Mutations in a minibinder against an N-acetyltransferase

The target was an N-acetyltransferase from Alphaproteobacteria.

Target sequence: MIFETPRLIARRFAPRDLTDFVSMRSDPEVARFQGWESFSEDDGRRFIDDLAGKEPGQPGWFQFALEDKATRSFAGDCGLNIHADDGRLARIGYTLARAFWNRGLATEAVAGLAAYAFERFPIHRITASVDPRNVASCRVLEKAGFVKEGHFRQSEWFKGAWADDAIYARLR

Starting binder: MRRFLTREIRFPNGNPARVTYREGIIKIFLPNPSYEDETIREAARELGLSEEEARRRARVYLRV

The two are predicted to dock like this:
């Protein structure tokens, strides 16, 4: 266990997570606004294997498996990226399996991750990038104490079309 | 000293990373964090930067 929230455990990925992780990321509704177009079992193995040599707090992305305390089931993942040029700056990401939506768990995960990051590391500012059409994710960020700082029109080429990008931030 | 550059890097599984260079910043959207190092190396090669310098200039995103 690396950190926890009332209902979630954030921990390292383990080989046992592979099936549920692939199932989550291959779900079209989960992937709709995400950066992957497909997610195979080999993609999941690579993801988990590449984490084996990494620690939270190093520059670059580190990913946590999220486990539901009540069911002991894989609920999703979240990630922290500490900037290589300035370790006081970080980015986050998260994904929940569809069975765990609409229960306040995404807000809990994002708020818990931000709290962990500020407490454990000399981070001053955390940002997240979201498609503004993903209203649910925008609301999660707002409820987790993030403030919208920008909306960039047609700034990203995304799944064969121009898409907007919204930037949210939370300060220590 | 390139002005603006946008590239899509497709990995063997068909998933894309998008790399944009503007005003000294390398903006990267990844499909999967396991491609971070590979994408930074490709950006460095294309821009004529060392890998260390490319990492310092990189802003690496996952969409939420």
């Amino acid at each position: 266990m690396i950190f926890e929230t009332p209902r979630l455990i954030a921990r390292r990925f383990a080989p046992r997570d592979l099936t549920d992780f692939v199932s989550m990321r291959s779900d079209p509704e989960v992937a709709r606004f995400q950066g992957w177009e497909s997610f195979s079992e080999d993609d999941g193995r690579r993801f988990i294997d590449d984490l084996a040599g990494k620690e939270p707090g190093q520059p670059g992305w580190f990913q946590f498996a999220l486990e539901d305390k009540a069911t002991r089931s894989f609920a999703g993942d979240c990630g922290l990226n500490i900037h290589a040029d300035d370790g006081r700056l970080a980015r986050i990401g998260y994904t929940l399996a569809r069975a765990f939506w609409n229960r306040g768990l995404a807000t809990e995960a994002v708020a818990g991750l931000a709290a962990y990051a500020f407490e454990r590391f000399p981070i001053h500012r955390i940002t997240a990038s979201v498609d503004p059409r993903n209203v649910a994710s925008c609301r999660v960020l707002e409820k987790a104490g993030f403030v919208k700082e920008g909306h960039f029109r047609q700034s990203e080429w995304f799944k064969g079309a121009w898409a907007d990008d919204a930037i949210y931030a939370r300060l220590r | 000293m390139r002005r603006f550059l946008t590239r899509e890097i497709r990995f063997p599984n068909g998933n894309p990373a998008r790399v944009t260079y503007r005003e000294g910043i390398i903006k990267i959207f990844l499909p999967n964090p396991s491609y971070e190092d590979e994408t930074i190396r490709e950006a460095a090669r294309e821009l004529g930067l060392s890998e260390e310098e490319a990492r310092r200039r990189a802003r690496v995103y996952l969409r939420v």

Nothing was tested at the bench, so every structure and every change in binding below is a model's prediction.

1. Predicted binding under P33E was preserved. In the binder's helix, Pro33 had rested against target Phe47, Trp61 and Gln63. Glutamate kept those contacts, formed a salt bridge with target Arg25 and hydrogen-bonded to Gln63. It also brought its negative charge near target Asp77, which may have offset the gains. The starting design remained the running best.

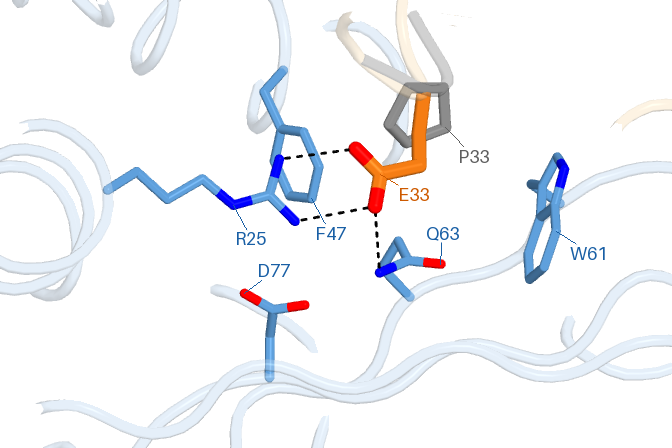
P33E with target Arg25, Phe47, Trp61, Gln63 and Asp77, showing the old side chain in gray, the new one in orange and target residues in blue. The close-ups each come from a single predicted structure, whose polar contacts are dashed; the discussion ignores those that don't recur across predictions.

2. For N15R with Y61R, the model expected binding to fall sharply. Binder Asn15 had touched target Trp36 and hydrogen-bonded to the backbone of Glu37 and Ser38, while binder Tyr61 had lain against target Arg91 and Ser129. A positive charge beside Arg91 could have been unfavorable, but the variant could not be placed reliably and the two effects could not be separated. Both mutations were dropped.

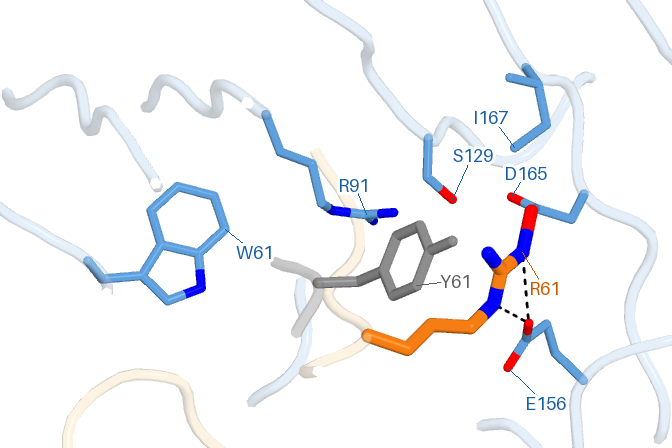
Y61R with target Trp61, Arg91, Ser129, Glu156, Asp165 and Ile167.

3. When F29R was introduced, the modelled complex was tighter. On the binder's third strand, Phe29 had held its ring against target Ser129 and Glu156. Arginine hydrogen-bonded to Ser129 and formed salt bridges with target Glu156 and Asp165, so this acidic patch appeared to suit a cation better than a nonpolar ring. The variant became the running best.

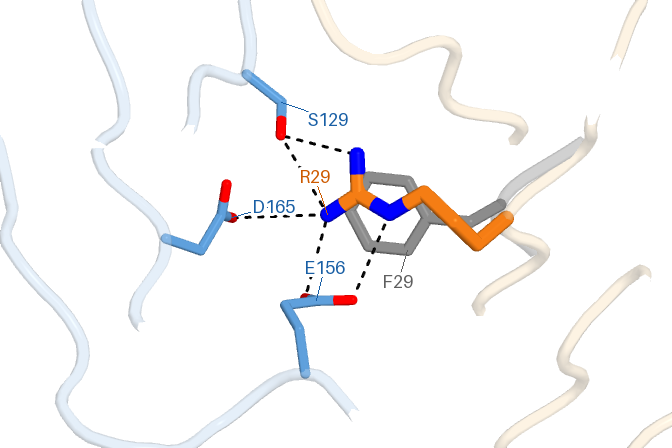
F29R with target Ser129, Glu156 and Asp165.

4. P33E, now added alongside Arg29, likely disfavored complex formation. Glutamate again gained the salt bridge to target Arg25 and the hydrogen bond to Gln63, and again sat near Asp77. This time binder Arg10 and Pro16 lost their contacts with target Glu37. That loss may explain the difference from step 1, since the local contacts did not. The running best was unchanged.

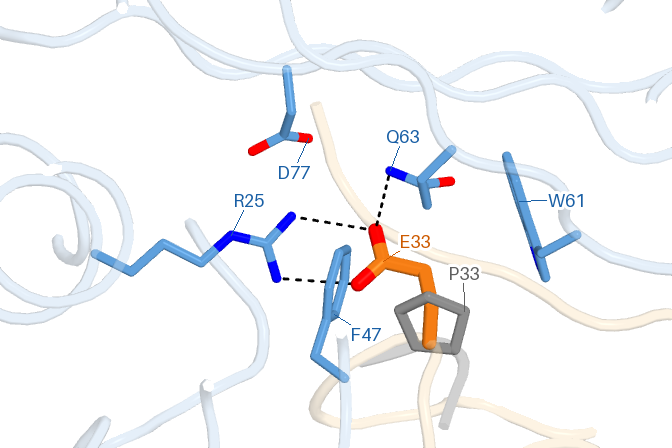
P33E with target Arg25, Phe47, Trp61, Gln63 and Asp77.

5. Computed binding under P33E, L62V and V64L together was about the same. Binder Glu33 again paired with target Arg25, and Val62 touched target Trp61 as leucine had. At the binder's C-terminus, the larger Leu64 kept contact with target Gly93, Tyr94 and Val130 and reached Leu141, while its backbone traded a hydrogen bond to Ser137 for one to Asp131. The tail mutations may have compensated for Glu33, but the set was not kept.

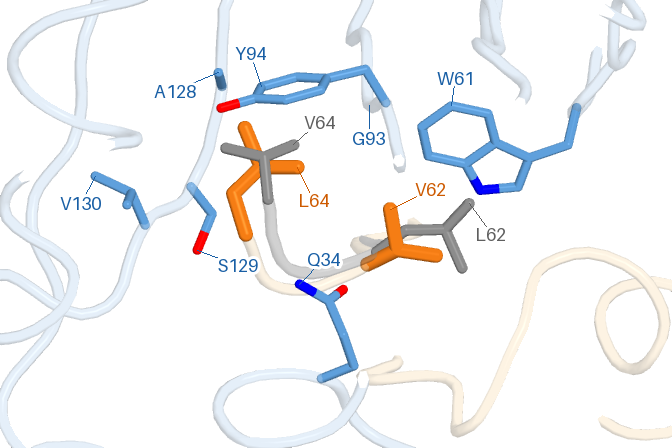
V64L and L62V with target Gln34, Trp61, Gly93, Tyr94, Ala128, Ser129 and Val130.

6. For N32S with L62V, binding was expected to rise. In the loop before the binder's helix, Asn32 had leaned on target Phe47, whereas the smaller serine hydrogen-bonded to target Arg25. Binder Val62 maintained the contact with target Trp61. Nearby, binder Ser34 met Phe47 and binder Asp37 gained a salt bridge with target Lys54, suggesting that the helix had settled differently. Neither mutation was tried alone, and both entered the running best.

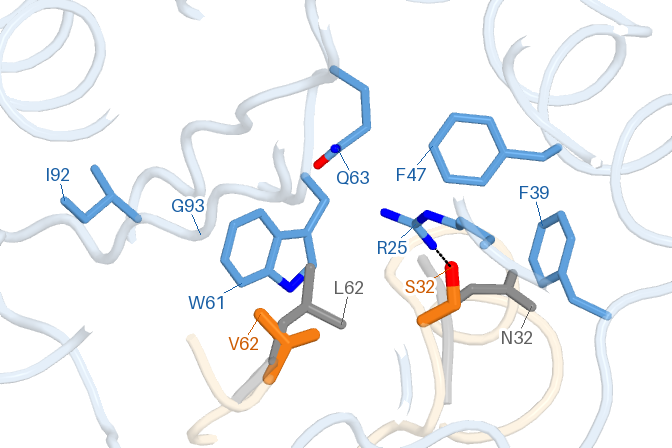
L62V and N32S with target Arg25, Phe39, Phe47, Trp61, Gln63, Ile92 and Gly93.

7. With P33E, V60T and V64L introduced, the predicted complex was tighter. Val60, on the binder's last strand, had only grazed the target. Threonine, similar in size but carrying a hydroxyl, hydrogen-bonded to target Trp61 and Asn81, and its backbone bonded to Arg91. Binder Glu33 added contacts with target Arg25 and Phe47, and the Leu64 backbone paired with target Ser129 and Asp131. Given the neutral result of step 5, Thr60 was a plausible contributor, though it was never isolated. All three were carried into the running best.

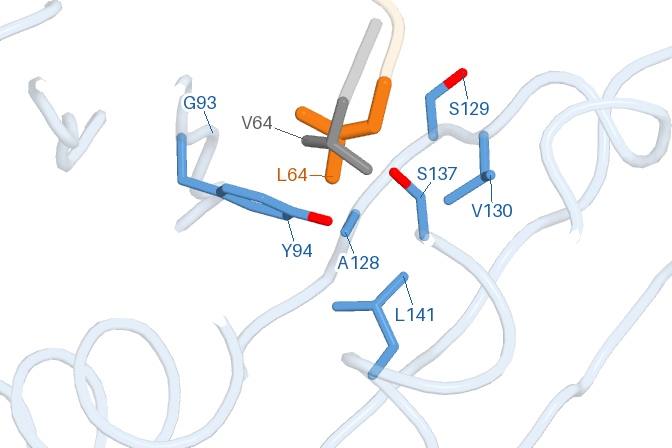
V64L with target Gly93, Tyr94, Ala128, Ser129, Val130, Ser137 and Leu141.

8. N15D likely worked against complex formation. On the binder's second strand, aspartate kept asparagine's contacts with target Trp36 and the Glu37 backbone but lost the hydrogen bond to the Ser38 backbone. Binder Arg10 and Pro16 also let go of Glu37. Replacing a neutral amide with a negative group that cannot donate hydrogen bonds probably suited this acidic loop poorly. Asn15 was retained.

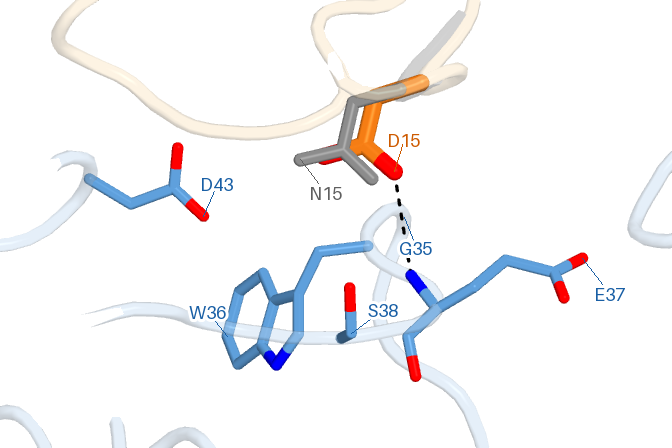
N15D with target Gly35, Trp36, Glu37, Ser38 and Asp43.

9. Predicted binding under R29L, P31L and E33L was severely impaired. Binder position 29 lost its salt bridge to target Glu156, and position 31 lost its backbone hydrogen bond to target Trp36. Leu33 nestled among target Phe47, Leu51, Trp61 and Gln63, but neither it nor binder Ser32 bonded to Arg25. The added nonpolar contact apparently could not replace the polar links, and the set was discarded.

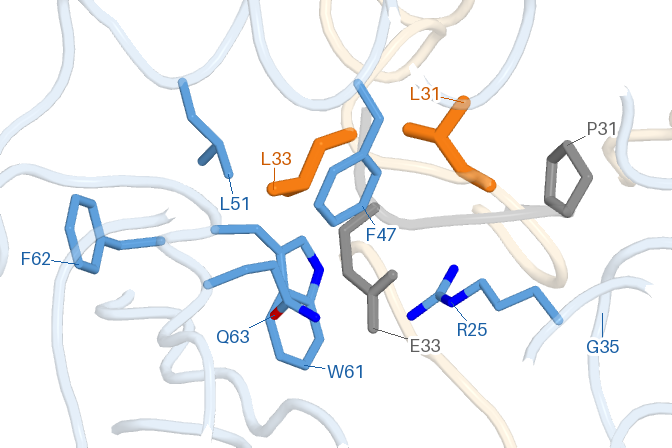
E33L and P31L with target Arg25, Gly35, Phe47, Leu51, Trp61, Phe62 and Gln63.

10. For R29N, L30M and P31N, the model expected a steep fall in binding. Asparagine removed the charge that had paired binder Arg29 with target Glu156, and replacing Pro31 may have loosened the backbone that bonded to target Trp36. Binder Leu30 had made little target contact. With no dependable arrangement for the complex, these explanations remained tentative. None of the mutations was kept.

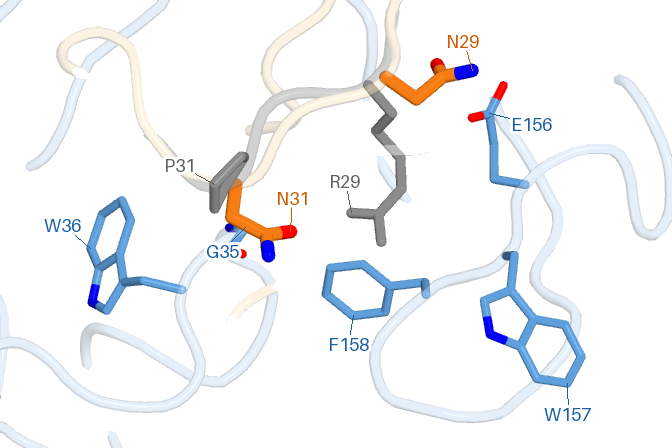
R29N and P31N with target Gly35, Trp36, Glu156, Trp157 and Phe158.

11. When K27I was introduced, the computed complex was weaker. Lys27, on the same binder strand as Arg29, had formed a salt bridge with target Glu156. The shorter, uncharged isoleucine made no consistent contact, and nothing else at the interface changed. This suggested that the lysine's charge mattered even with Arg29 present, and Lys27 stayed.

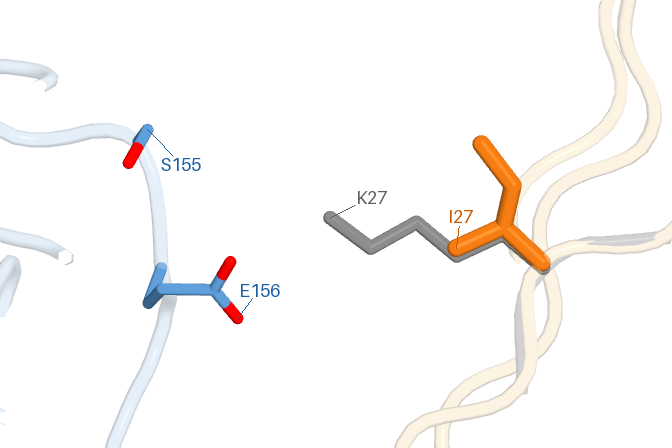
K27I with target Ser155 and Glu156.

12. L30K with E33L likely disfavored complex formation strongly. Binder Leu30 had only brushed target Gly35 and Trp61, so it may have served mainly the binder's own fold, where lysine could be disruptive. Leu33 removed the charge that had paired with target Arg25. The model could not settle on a placement, leaving the cause uncertain, and the running best stood.

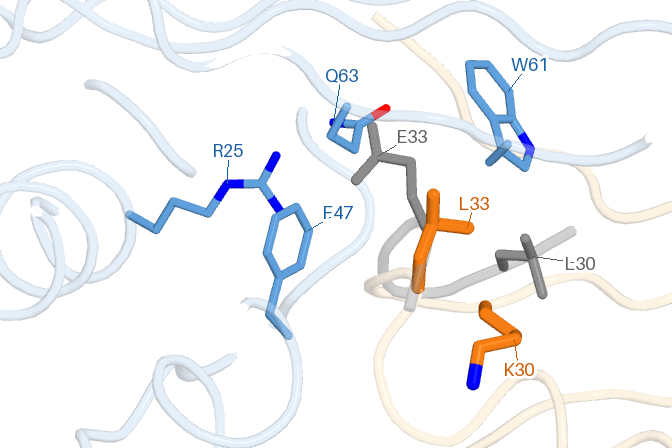
E33L and L30K with target Arg25, Phe47, Trp61 and Gln63.

13. Modelled binding under E33K, S34A and R63L was greatly impaired. Lys33 reversed the binder's charge opposite target Arg25, and Ala34 removed a hydroxyl beside target Phe47 and Asp50. Binder Arg63 had lain along target Glu156 and Phe158, formed a salt bridge with Asp131 and hydrogen-bonded to the Asp164 backbone, polar bonds that a leucine side chain cannot make. The variant's position was too uncertain to assign the loss to any one mutation, and it was set aside.

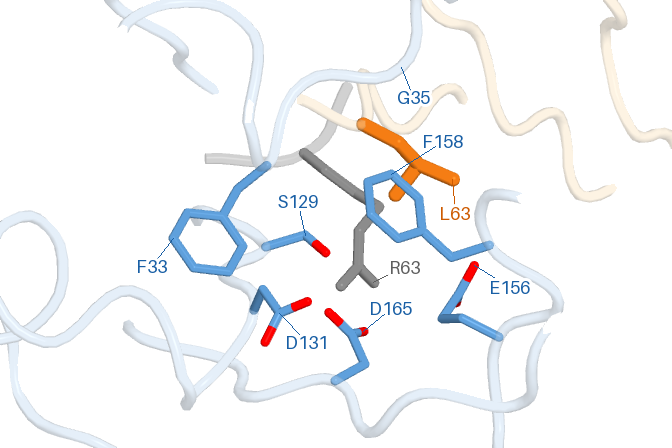
R63L, with the variant laid onto the earlier design's pose, beside target Phe33, Gly35, Ser129, Asp131, Glu156, Phe158 and Asp165.

14. For R10K, binding was expected to fall. Arg10, on the binder's first strand, had formed a salt bridge with target Glu37. Lysine kept the charge but found no lasting partner, and binder Pro16 also lost touch with Glu37. Arginine's longer reach and broad guanidinium group probably mattered here. It was retained.

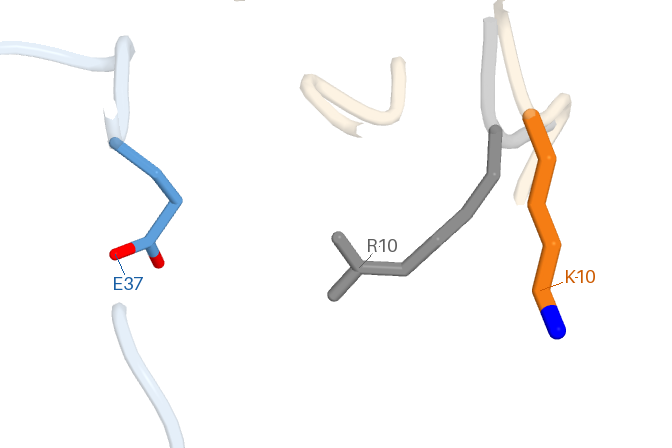
R10K with target Glu37.

15. With P31S and R63H introduced, the predicted complex was weaker. Binder Ser31 touched target Trp36 but lacked proline's backbone hydrogen bond to it. Binder His63 left arginine's site at target Asp131 and Phe158 and sat instead among Gln34, Trp36, Asp77, Gly93 and Tyr94, hydrogen-bonding to Gln63 and Thr95. Binder Asn15, Ser32 and Ser34 also lost contacts, suggesting a shift that the new bonds did not repay. Neither mutation was adopted.

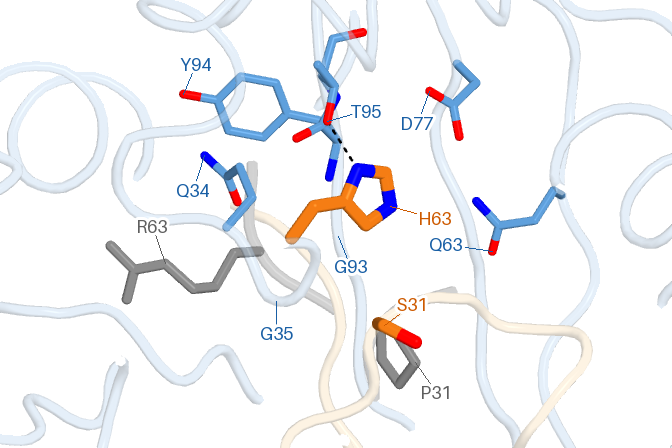
R63H and P31S, with the old binder laid onto the new pose, beside target Gln34, Gly35, Gln63, Asp77, Gly93, Tyr94 and Thr95.

16. R10V with R63F likely hindered complex formation. Binder Val10, like lysine before it, failed to engage target Glu37. Binder Phe63 stayed in arginine's site, against target Val130, Asp131, Glu156 and Phe158, but gave up the salt bridge to Asp131 and the hydrogen bond to Asp164. Since a mutation at position 10 alone had already been unfavorable, the share due to Phe63 was unclear. Both arginines stayed.

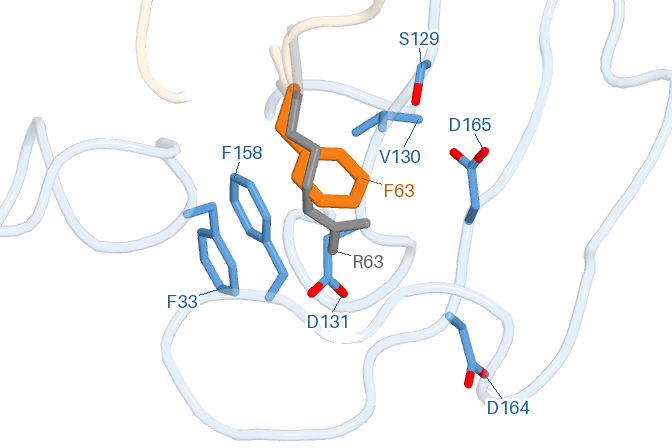
R63F with target Phe33, Ser129, Val130, Asp131, Phe158, Asp164 and Asp165.

17. Predicted binding under E33P, V62E and L64V was impaired. Restoring binder Pro33 removed contacts with target Arg25 and Phe47. Restoring Val64 exchanged the backbone bond to target Asp131 for bonds to Asn134 and Ser137. Binder Glu62 lay against target Trp61 and Gly93 with no salt bridge, a possible cost where leucine and valine had both fitted. The individual effects were unresolved, and the set was dropped.

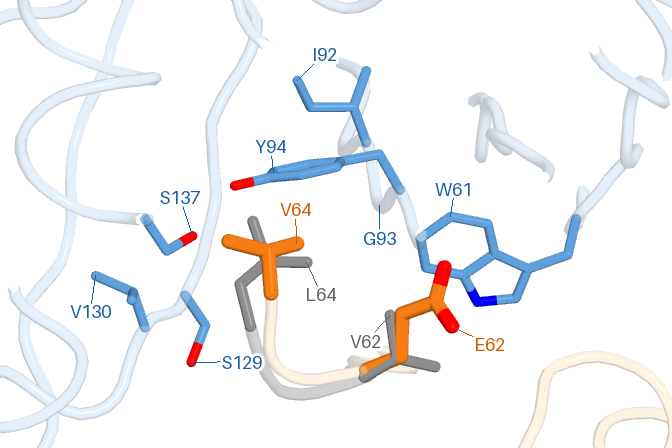
L64V and V62E with target Trp61, Ile92, Gly93, Tyr94, Ser129, Val130 and Ser137.

The best design overall came from step 7 and carried F29R, N32S, P33E, V60T, L62V and V64L. It was predicted to bind far better than the starting design, and its interface was modelled with confidence.

Final binder: MRRFLTREIRFPNGNPARVTYREGIIKIRLPSESYEDETIREAARELGLSEEEARRRARTYVRL

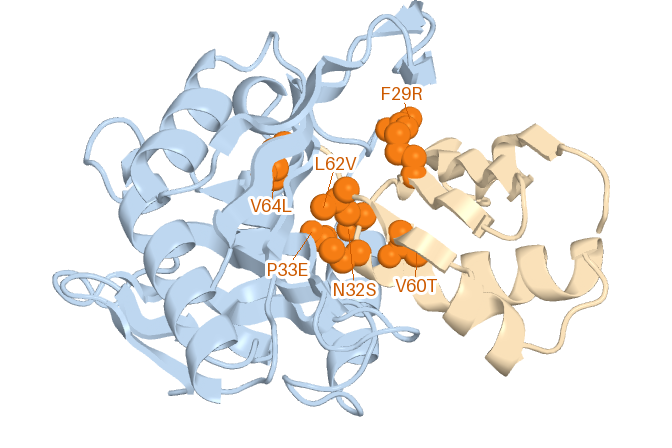
The whole final complex, with the target in pale blue, the binder in pale orange and side chains that differ from the start as orange spheres.

Against this target, the predictions favored positive side chains facing the acidic residues: binder Lys27 and Arg29 at target Glu156, and arginine specifically at position 10 opposite target Glu37. The same loop preferred neutral binder Asn15 to aspartate. With less certainty, because they changed only in combinations, the predictions also favored binder Arg63 at target Asp131, Pro31 beside target Trp36, Ser32 at target Arg25, Thr60 at target Trp61 and Asn81, and aliphatic residues at positions 62 and 64, against target Trp61 and Gly93, Tyr94 and Val130 respectively. Binder Glu33 paired with Arg25 but appeared in an improved design only alongside Thr60 and Leu64. The changes to avoid were those that traded salt bridges for nonpolar contact, added negative charge beside target Glu37, or reworked several residues at once in the binder's stretch from 29 to 34.